Replacements in a minibinder against a flavodoxin-like protein

The target is a flavodoxin-like domain-containing protein from Secundilactobacillus.

Target sequence: MTAKNLIAFYSWSGNTEALATAISHLTDSDVYEIKVPADTFSDDMYATSDIAKQQLANNQLPSLSGQVPDVSQYEHVFVGGPTWSGAPSTPVLRFLNAIKDSPVTLIPFYTHAGTAGGYEQAFAKAAAQSHVLKGFGTSGYGVGHAESQVKAWLNRIGID

Starting binder sequence: MKLPEPKTPEDYEELEKVHEEFVAKRYDELEAGEDPLELLDKFMKEEGIAPKYKYHLARAFFRW

Predicted complex (target, then binder):
Amino acid sequence: MTAKNLIAFYSWSGNTEALATAISHLTDSDVYEIKVPADTFSDDMYATSDIAKQQLANNQLPSLSGQVPDVSQYEHVFVGGPTWSGAPSTPVLRFLNAIKDSPVTLIPFYTHAGTAGGYEQAFAKAAAQSHVLKGFGTSGYGVGHAESQVKAWLNRIGID
Amino acid sequence: MKLPEPKTPEDYEELEKVHEEFVAKRYDELEAGEDPLELLDKFMKEEGIAPKYKYHLARAFFRW
Repeated sequence: MTAKNLIAFYSWSGNTEALATAISHLTDSDVYEIKVPADTFSDDMYATSDIAKQQLANNQLPSLSGQVPDVSQYEHVFVGGPTWSGAPSTPVLRFLNAIKDSPVTLIPFYTHAGTAGGYEQAFAKAAAQSHVLKGFGTSGYGVGHAESQVKAWLNRIGID
Repeated sequence: MKLPEPKTPEDYEELEKVHEEFVAKRYDELEAGEDPLELLDKFMKEEGIAPKYKYHLARAFFRW
């Protein structure tokens, strides 16, 4: 028996993973880590940015490691990652493309440098036919602060 | 400006203040979707922050 929700996330250095963990503590969710092959990105943040920009410029989103789960049975699919160049990270974009033929209700969550900017608009565009609820973005320090904000957000969008 | 790798609560508080200043000064550009890594270079030049802190600040600010 599957949970009500799925939490799918990509994290480059752990910040978005911490946010996914906070959501998992507050919801009835299965957790799926979006992974890419080990040599896809660099340990250097600037090199990683250049790689991601090249992926976008060449329309060559990164491959995902492992099998993308069947999302069709979940009530909601949380999809999270870091904000890269004001938009979803390229692994998140690849995941959204992989599920585009299984329309579901999607909920973005994201870590960012200080402002949400256009992230949710870019996410919704990449989500194709899926319905997208109001997401949650943060640049805050500390896991404890995130949990209270996440709980308030989940209440606002009607997720128990 | 000296920005040592944080070891104490005061060091973390200082980094948070610098992060808040970065966001305040670059708010319109960040909202417009400009690359935060490029904005950090501009901010560091304007604030007189030594280039050697670049990787430390990028990791602290950008939450990847």

No experiment stands behind the structures or binding outcomes given here; both are computed predictions.

1. Predicted binding change for H19Y/W64L: a large decrease. In the starting design, binder H19 hydrogen-bonds to the backbone of target A113. Binder W64, the last residue, nestles among target W12, M45, T48, S49, P82 and W84 and hydrogen-bonds to the target backbone at W12, S13 and T83. The variant has no reliable placement. Leucine probably cannot fill the tryptophan's pocket, though H19Y may contribute. The start remains the running best.

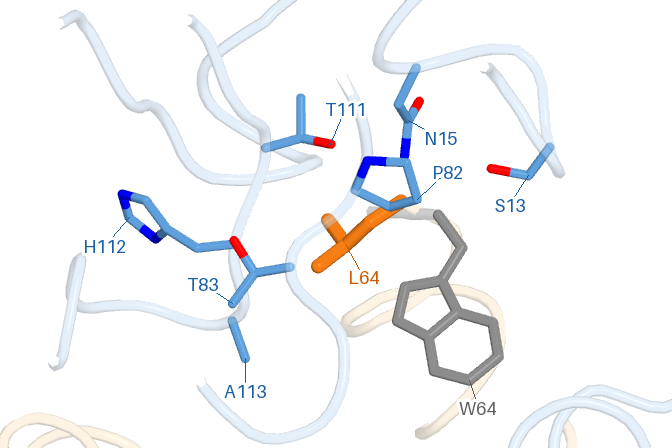
W64L beside target S13, P82 and T83, with the old side chain gray, the new one orange and target residues blue. Throughout, dashed lines are the polar contacts of just the one model drawn; the description keeps to bonds found in a majority of the models.

2. The thing to know about R63M is that it greatly weakens the predicted interaction. In the binder's tail, R63 lies against target N15, T111, S139 and Y141, hydrogen-bonding to T111 and the backbone of S139. With methionine, the binding mode is uncertain. A long side chain without polar groups may suit this polar patch poorly.

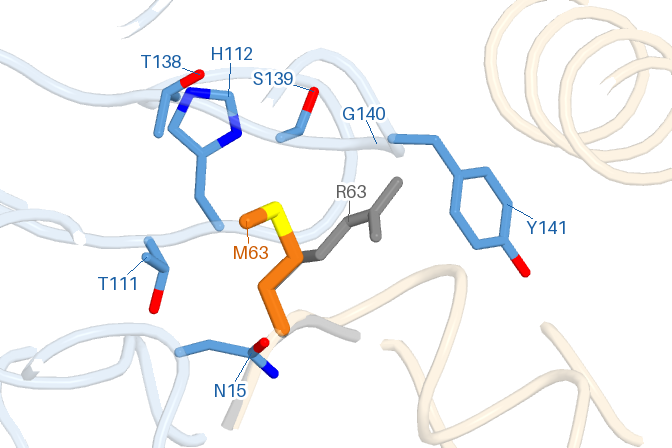
R63M beside target N15, T111, S139 and Y141.

3. Looking at R63Y/W64Y today. Predicted call: sharply reduces binding. Both tail residues change, and no dependable complex emerges. Tyrosine is aromatic but smaller than tryptophan, and it lacks arginine's charge and flexibility, so either replacement could be responsible.

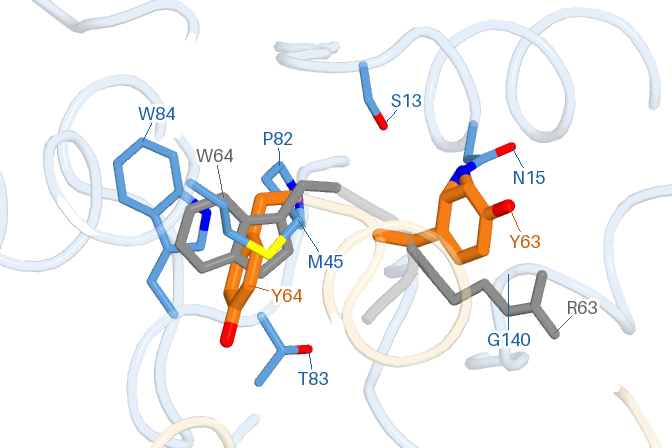
R63Y and W64Y near target N15, M45, P82 and W84.

4. Expected binding change for V23N/K54L: a steep drop. Binder V23 in helix 1 rests on target G114, and binder K54 in helix 3 on target Y46. One nonpolar contact residue turns polar and one long, charged residue turns short and neutral, but the model is too uncertain to show which matters.

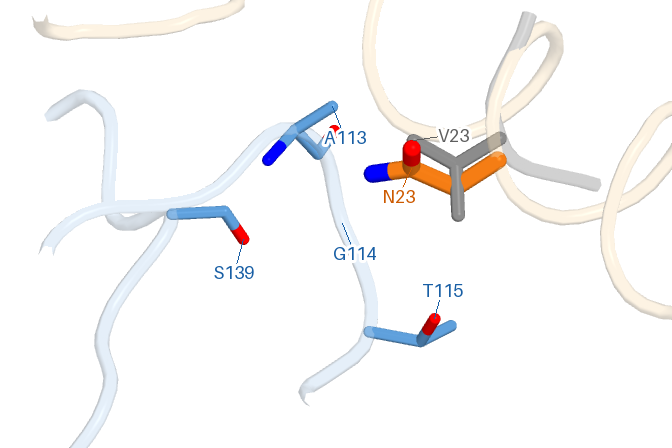
V23N near target A113, G114 and T115.

5. The main point about V23G/W64V is that it leaves the modelled interaction far weaker, with no trustworthy pose. Glycine removes the side chain that meets target G114 and may loosen helix 1, while valine offers little of the bulk that tryptophan brings to its pocket.

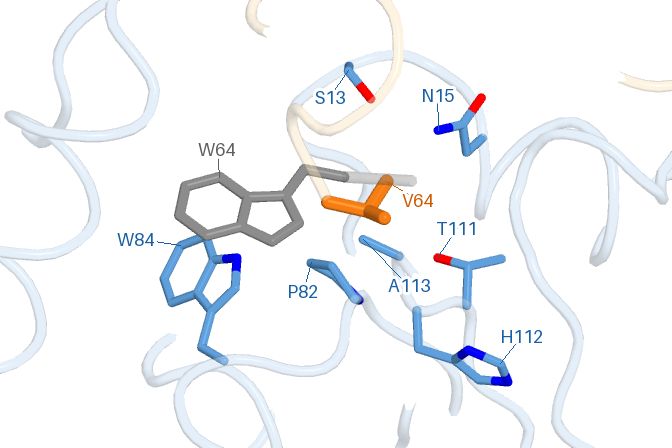
W64V near target S13, P82 and W84.

6. Next is R63L. Predicted call: greatly reduces binding. As with methionine, the binder finds no well-defined position. Together these variants suggest that the patch around target N15, T111 and S139 disfavors a greasy side chain, which could cover polar groups without offering them hydrogen bonds.

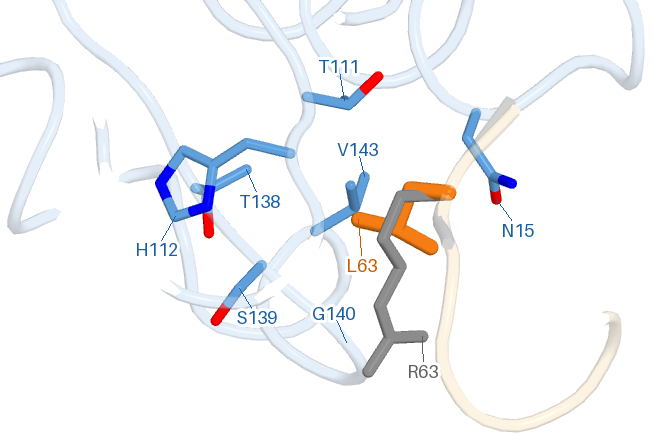
R63L beside target N15, T111 and S139.

7. Computed binding change for K54R: essentially none. Arginine keeps the packing against target Y46 and adds a hydrogen bond to it. Elsewhere, binder H19 gains contact with target Y141, binder R63 switches a hydrogen bond from the backbone of target S139 to that of G140, and binder R59 loses its bond to target D43. Gains and losses may cancel. The start is still the running best.

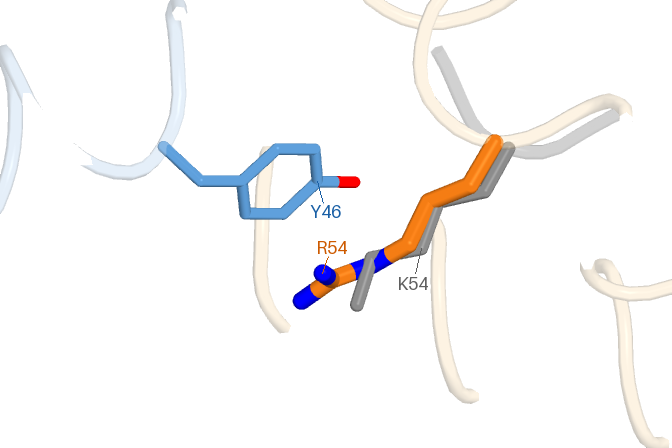
K54R beside target Y46.

8. The thing to know about D35R/R59I/F61Y is that it severely weakens predicted binding, leaving the pose unresolved. Beforehand, binder loop residue D35 forms a salt bridge with target K53. In helix 3, binder R59 meets target W12 and the D43 backbone, while binder F61 only grazes target H112 and A113. Charge repulsion at 35 and a lost hydrogen bond at 59 are plausible causes, neither tested alone.

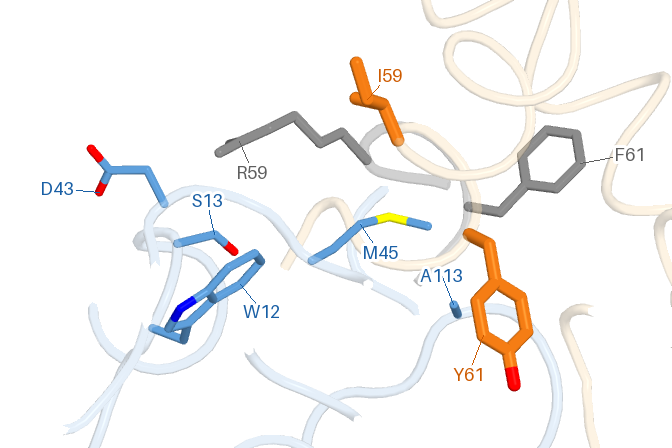
R59I and F61Y near target W12, D43 and A113.

9. Looking at Y55N. Predicted call: enhances binding. In helix 3, binder Y55 lies against target D44 and Y46, whereas asparagine only skims D44, M45 and Y46. Reduced contact does not explain the gain, although a small polar residue may be easier to accommodate here. This variant becomes the running best.

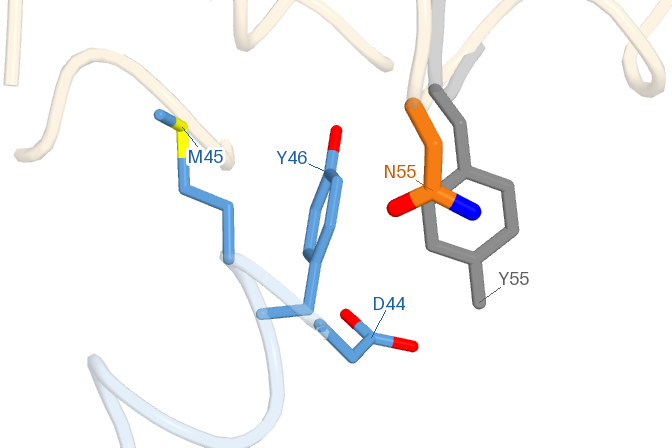
Y55N beside target D44, M45 and Y46.

10. Predicted binding change for E16H/F62Y: a decrease. Binder position 16 in helix 1 still touches target Y141, and binder position 62 in helix 3 still touches target M45 and A113, so the contacts offer no explanation. The lost negative charge or an unpartnered hydroxyl might carry a cost. Neither replacement is kept.

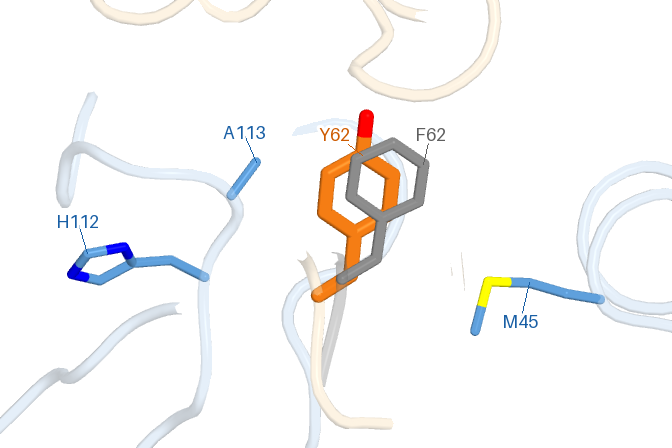
F62Y beside target M45, H112 and A113.

11. The main point about L37F/K54R is that it strengthens the modelled interaction. In helix 2, binder F37 keeps leucine's contacts with target M45 and Y46 and also reaches S49, while binder R54 again hydrogen-bonds to target Y46. Binder E31, N55 and R63 gain contacts with target T115, Y46 and H112, respectively, as binder P36 and F62 ease off target A113. Since K54R alone makes little difference in the starting design, the larger ring at 37 is the likelier contributor, though the background differs. Both join Y55N in the running best.

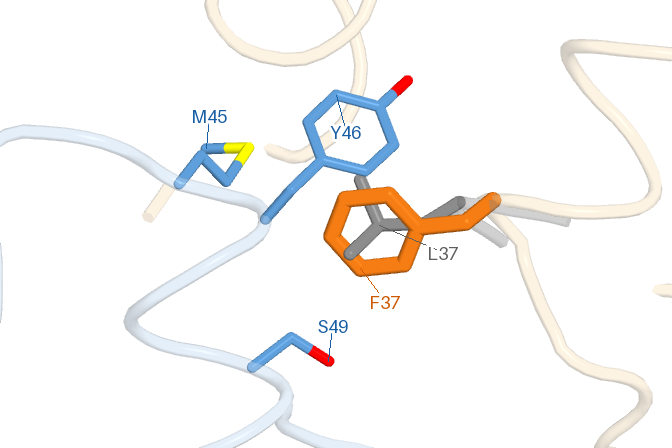
L37F beside target M45, Y46 and S49.

12. Today's variant is R54Y. Predicted call: drastically reduces binding. Binder R54 both leans on target Y46 and hydrogen-bonds to it; with tyrosine, the binder cannot be placed reliably. A flexible, positive side chain seems preferred, which fits lysine and arginine being tolerated and the leucine-containing variant faring badly.

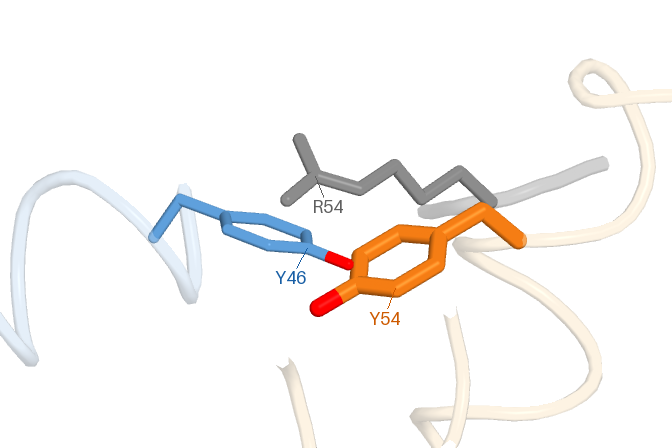
R54Y beside target Y46, with the variant laid onto the earlier design's pose.

13. Expected binding change for H56R/F62M/R63G: an increase. Binder position 56 in helix 3 has no consistent target contact either way, and binder M62 preserves the packing against target M45. Binder G63 gives up all of arginine's contacts except its backbone hydrogen bond to target T111, while binder H19 and A60 settle against target Y141. Glycine may let the tail relax without putting a greasy group in the polar patch, but its share of the gain is unknown. All three enter the running best.

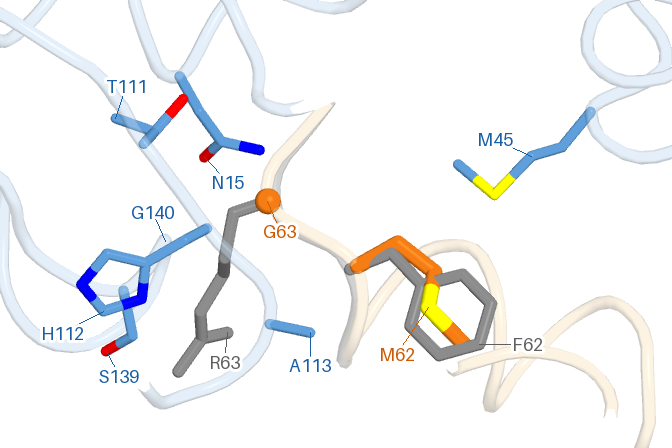
R63G and F62M near target N15, M45, T111 and S139.

14. The thing to know about E16F is that it makes the predicted interaction much weaker. Phenylalanine retains the contact with target Y141 and adds S139. However, binder H19 loses its hold on target A113 and Y141, and binder E31 loses its backbone hydrogen bond to target T115. The bulky ring may displace helix 1, trading a local gain for wider losses.

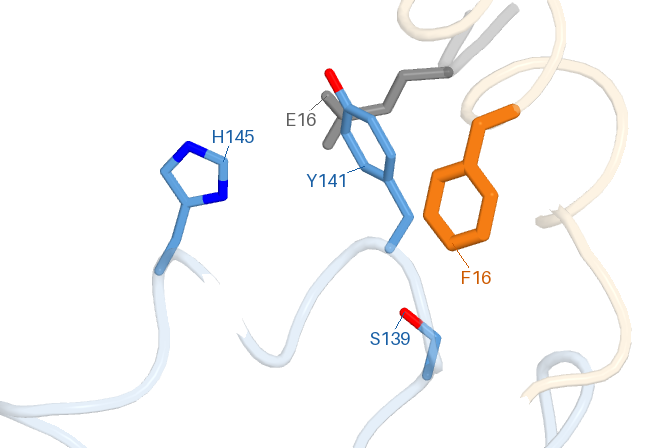
E16F beside target S139, Y141 and H145.

15. Looking at K2N/L39I. Predicted call: does little to binding. Binder position 2, in the opening loop, and position 39, in helix 2, make no lasting target contact before or after, which probably accounts for the result. The running best stays as it is.

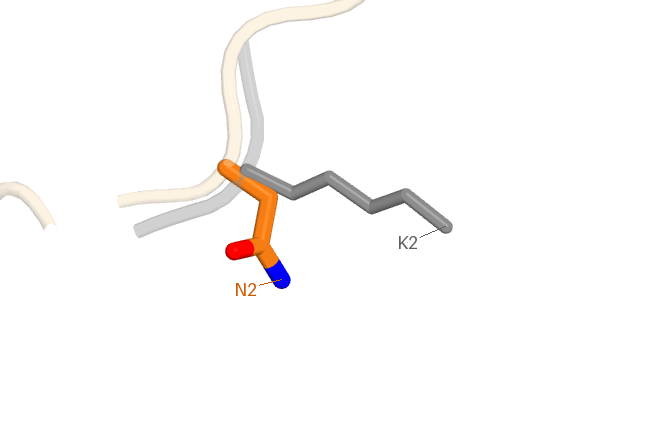
K2N, with no target residue close enough to be drawn.

16. Computed binding change for E31K/G63S: a decrease. In helix 1, binder E31 hydrogen-bonds to target T115 and the G117 backbone, which lysine merely brushes. Binder S63 keeps the bond to target T111, touches N15, T111, H112 and S139, and bonds to the H112 and G140 backbones. Binder D41 and W64 gain hydrogen bonds to target Y46 and S11, but binder L30, N55 and A60 lose packing on target T115, Y46 and Y141. The losses seem to outweigh the gains, with neither replacement isolated. Both are dropped.

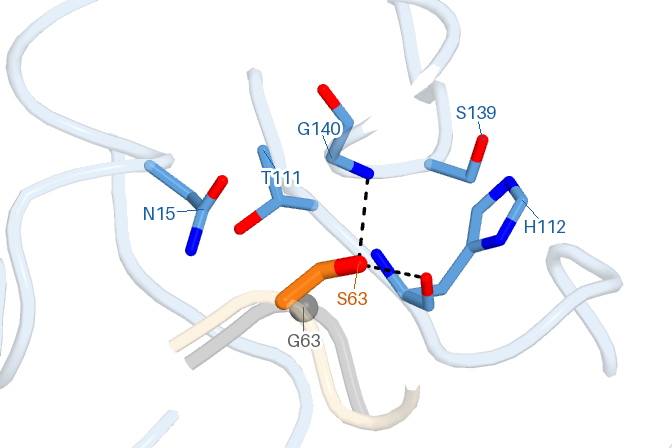
G63S beside target N15, T111, H112, S139 and G140.

17. The main point about A24R/P36E is that it leaves predicted binding about the same. In helix 1, binder R24 just reaches target G114 and T115. In helix 2, binder E36 exchanges proline's contact with target A113 for packing on S85 and hydrogen bonds to the S85 and G86 backbones. Binder E13 and E16 gain bonds to target Y141, while binder H19 loses target A113 and Y141, and binder L30 loses target T115. The trade appears even, and neither replacement is kept.

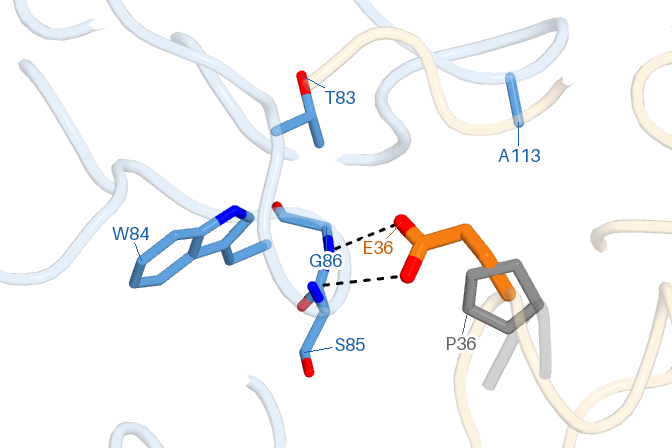
P36E near target S85, G86 and A113.

The best design overall is variant 13, carrying L37F/K54R/Y55N/H56R/F62M/R63G. It is predicted to bind far better than the start, through a confidently modelled interface.

Final binder sequence: MKLPEPKTPEDYEELEKVHEEFVAKRYDELEAGEDPFELLDKFMKEEGIAPKYRNRLARAFMGW

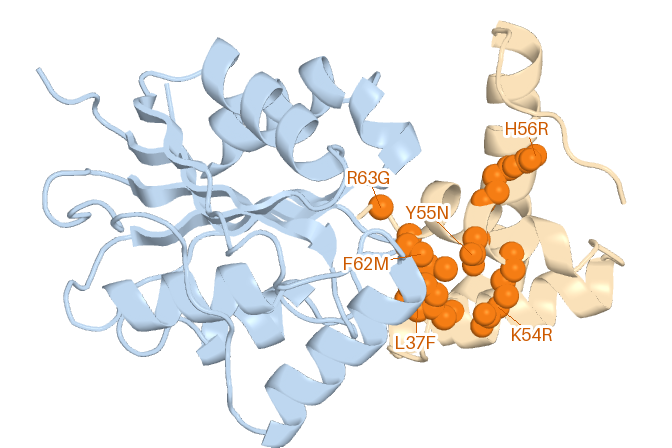
The whole final complex, with the target pale blue, the binder pale orange and side chains that differ from the start as orange spheres.

The predictions favor a tryptophan at binder position 64, filling the pocket lined by target W12, M45, P82 and W84. Every variant replacing it fares far worse, though each carries another replacement too. Around target M45 and Y46, they favor a large hydrophobic residue at binder 37, arginine or lysine at 54, and asparagine over tyrosine at 55. Methionine at binder 62 and glycine at 63 work alongside R56, with the backbone at 63 still holding target T111.

The favored design also keeps binder H19, V23, Y27, L30 and E31 along the target loop from A113 to G117, binder D35 paired with target K53, and binder R59 against target W12 and D43. The predictions argue against methionine or leucine at binder 63, tyrosine at 54 and phenylalanine at 16, and more broadly against new contacts that come at the expense of helix 1's hold on the target loop.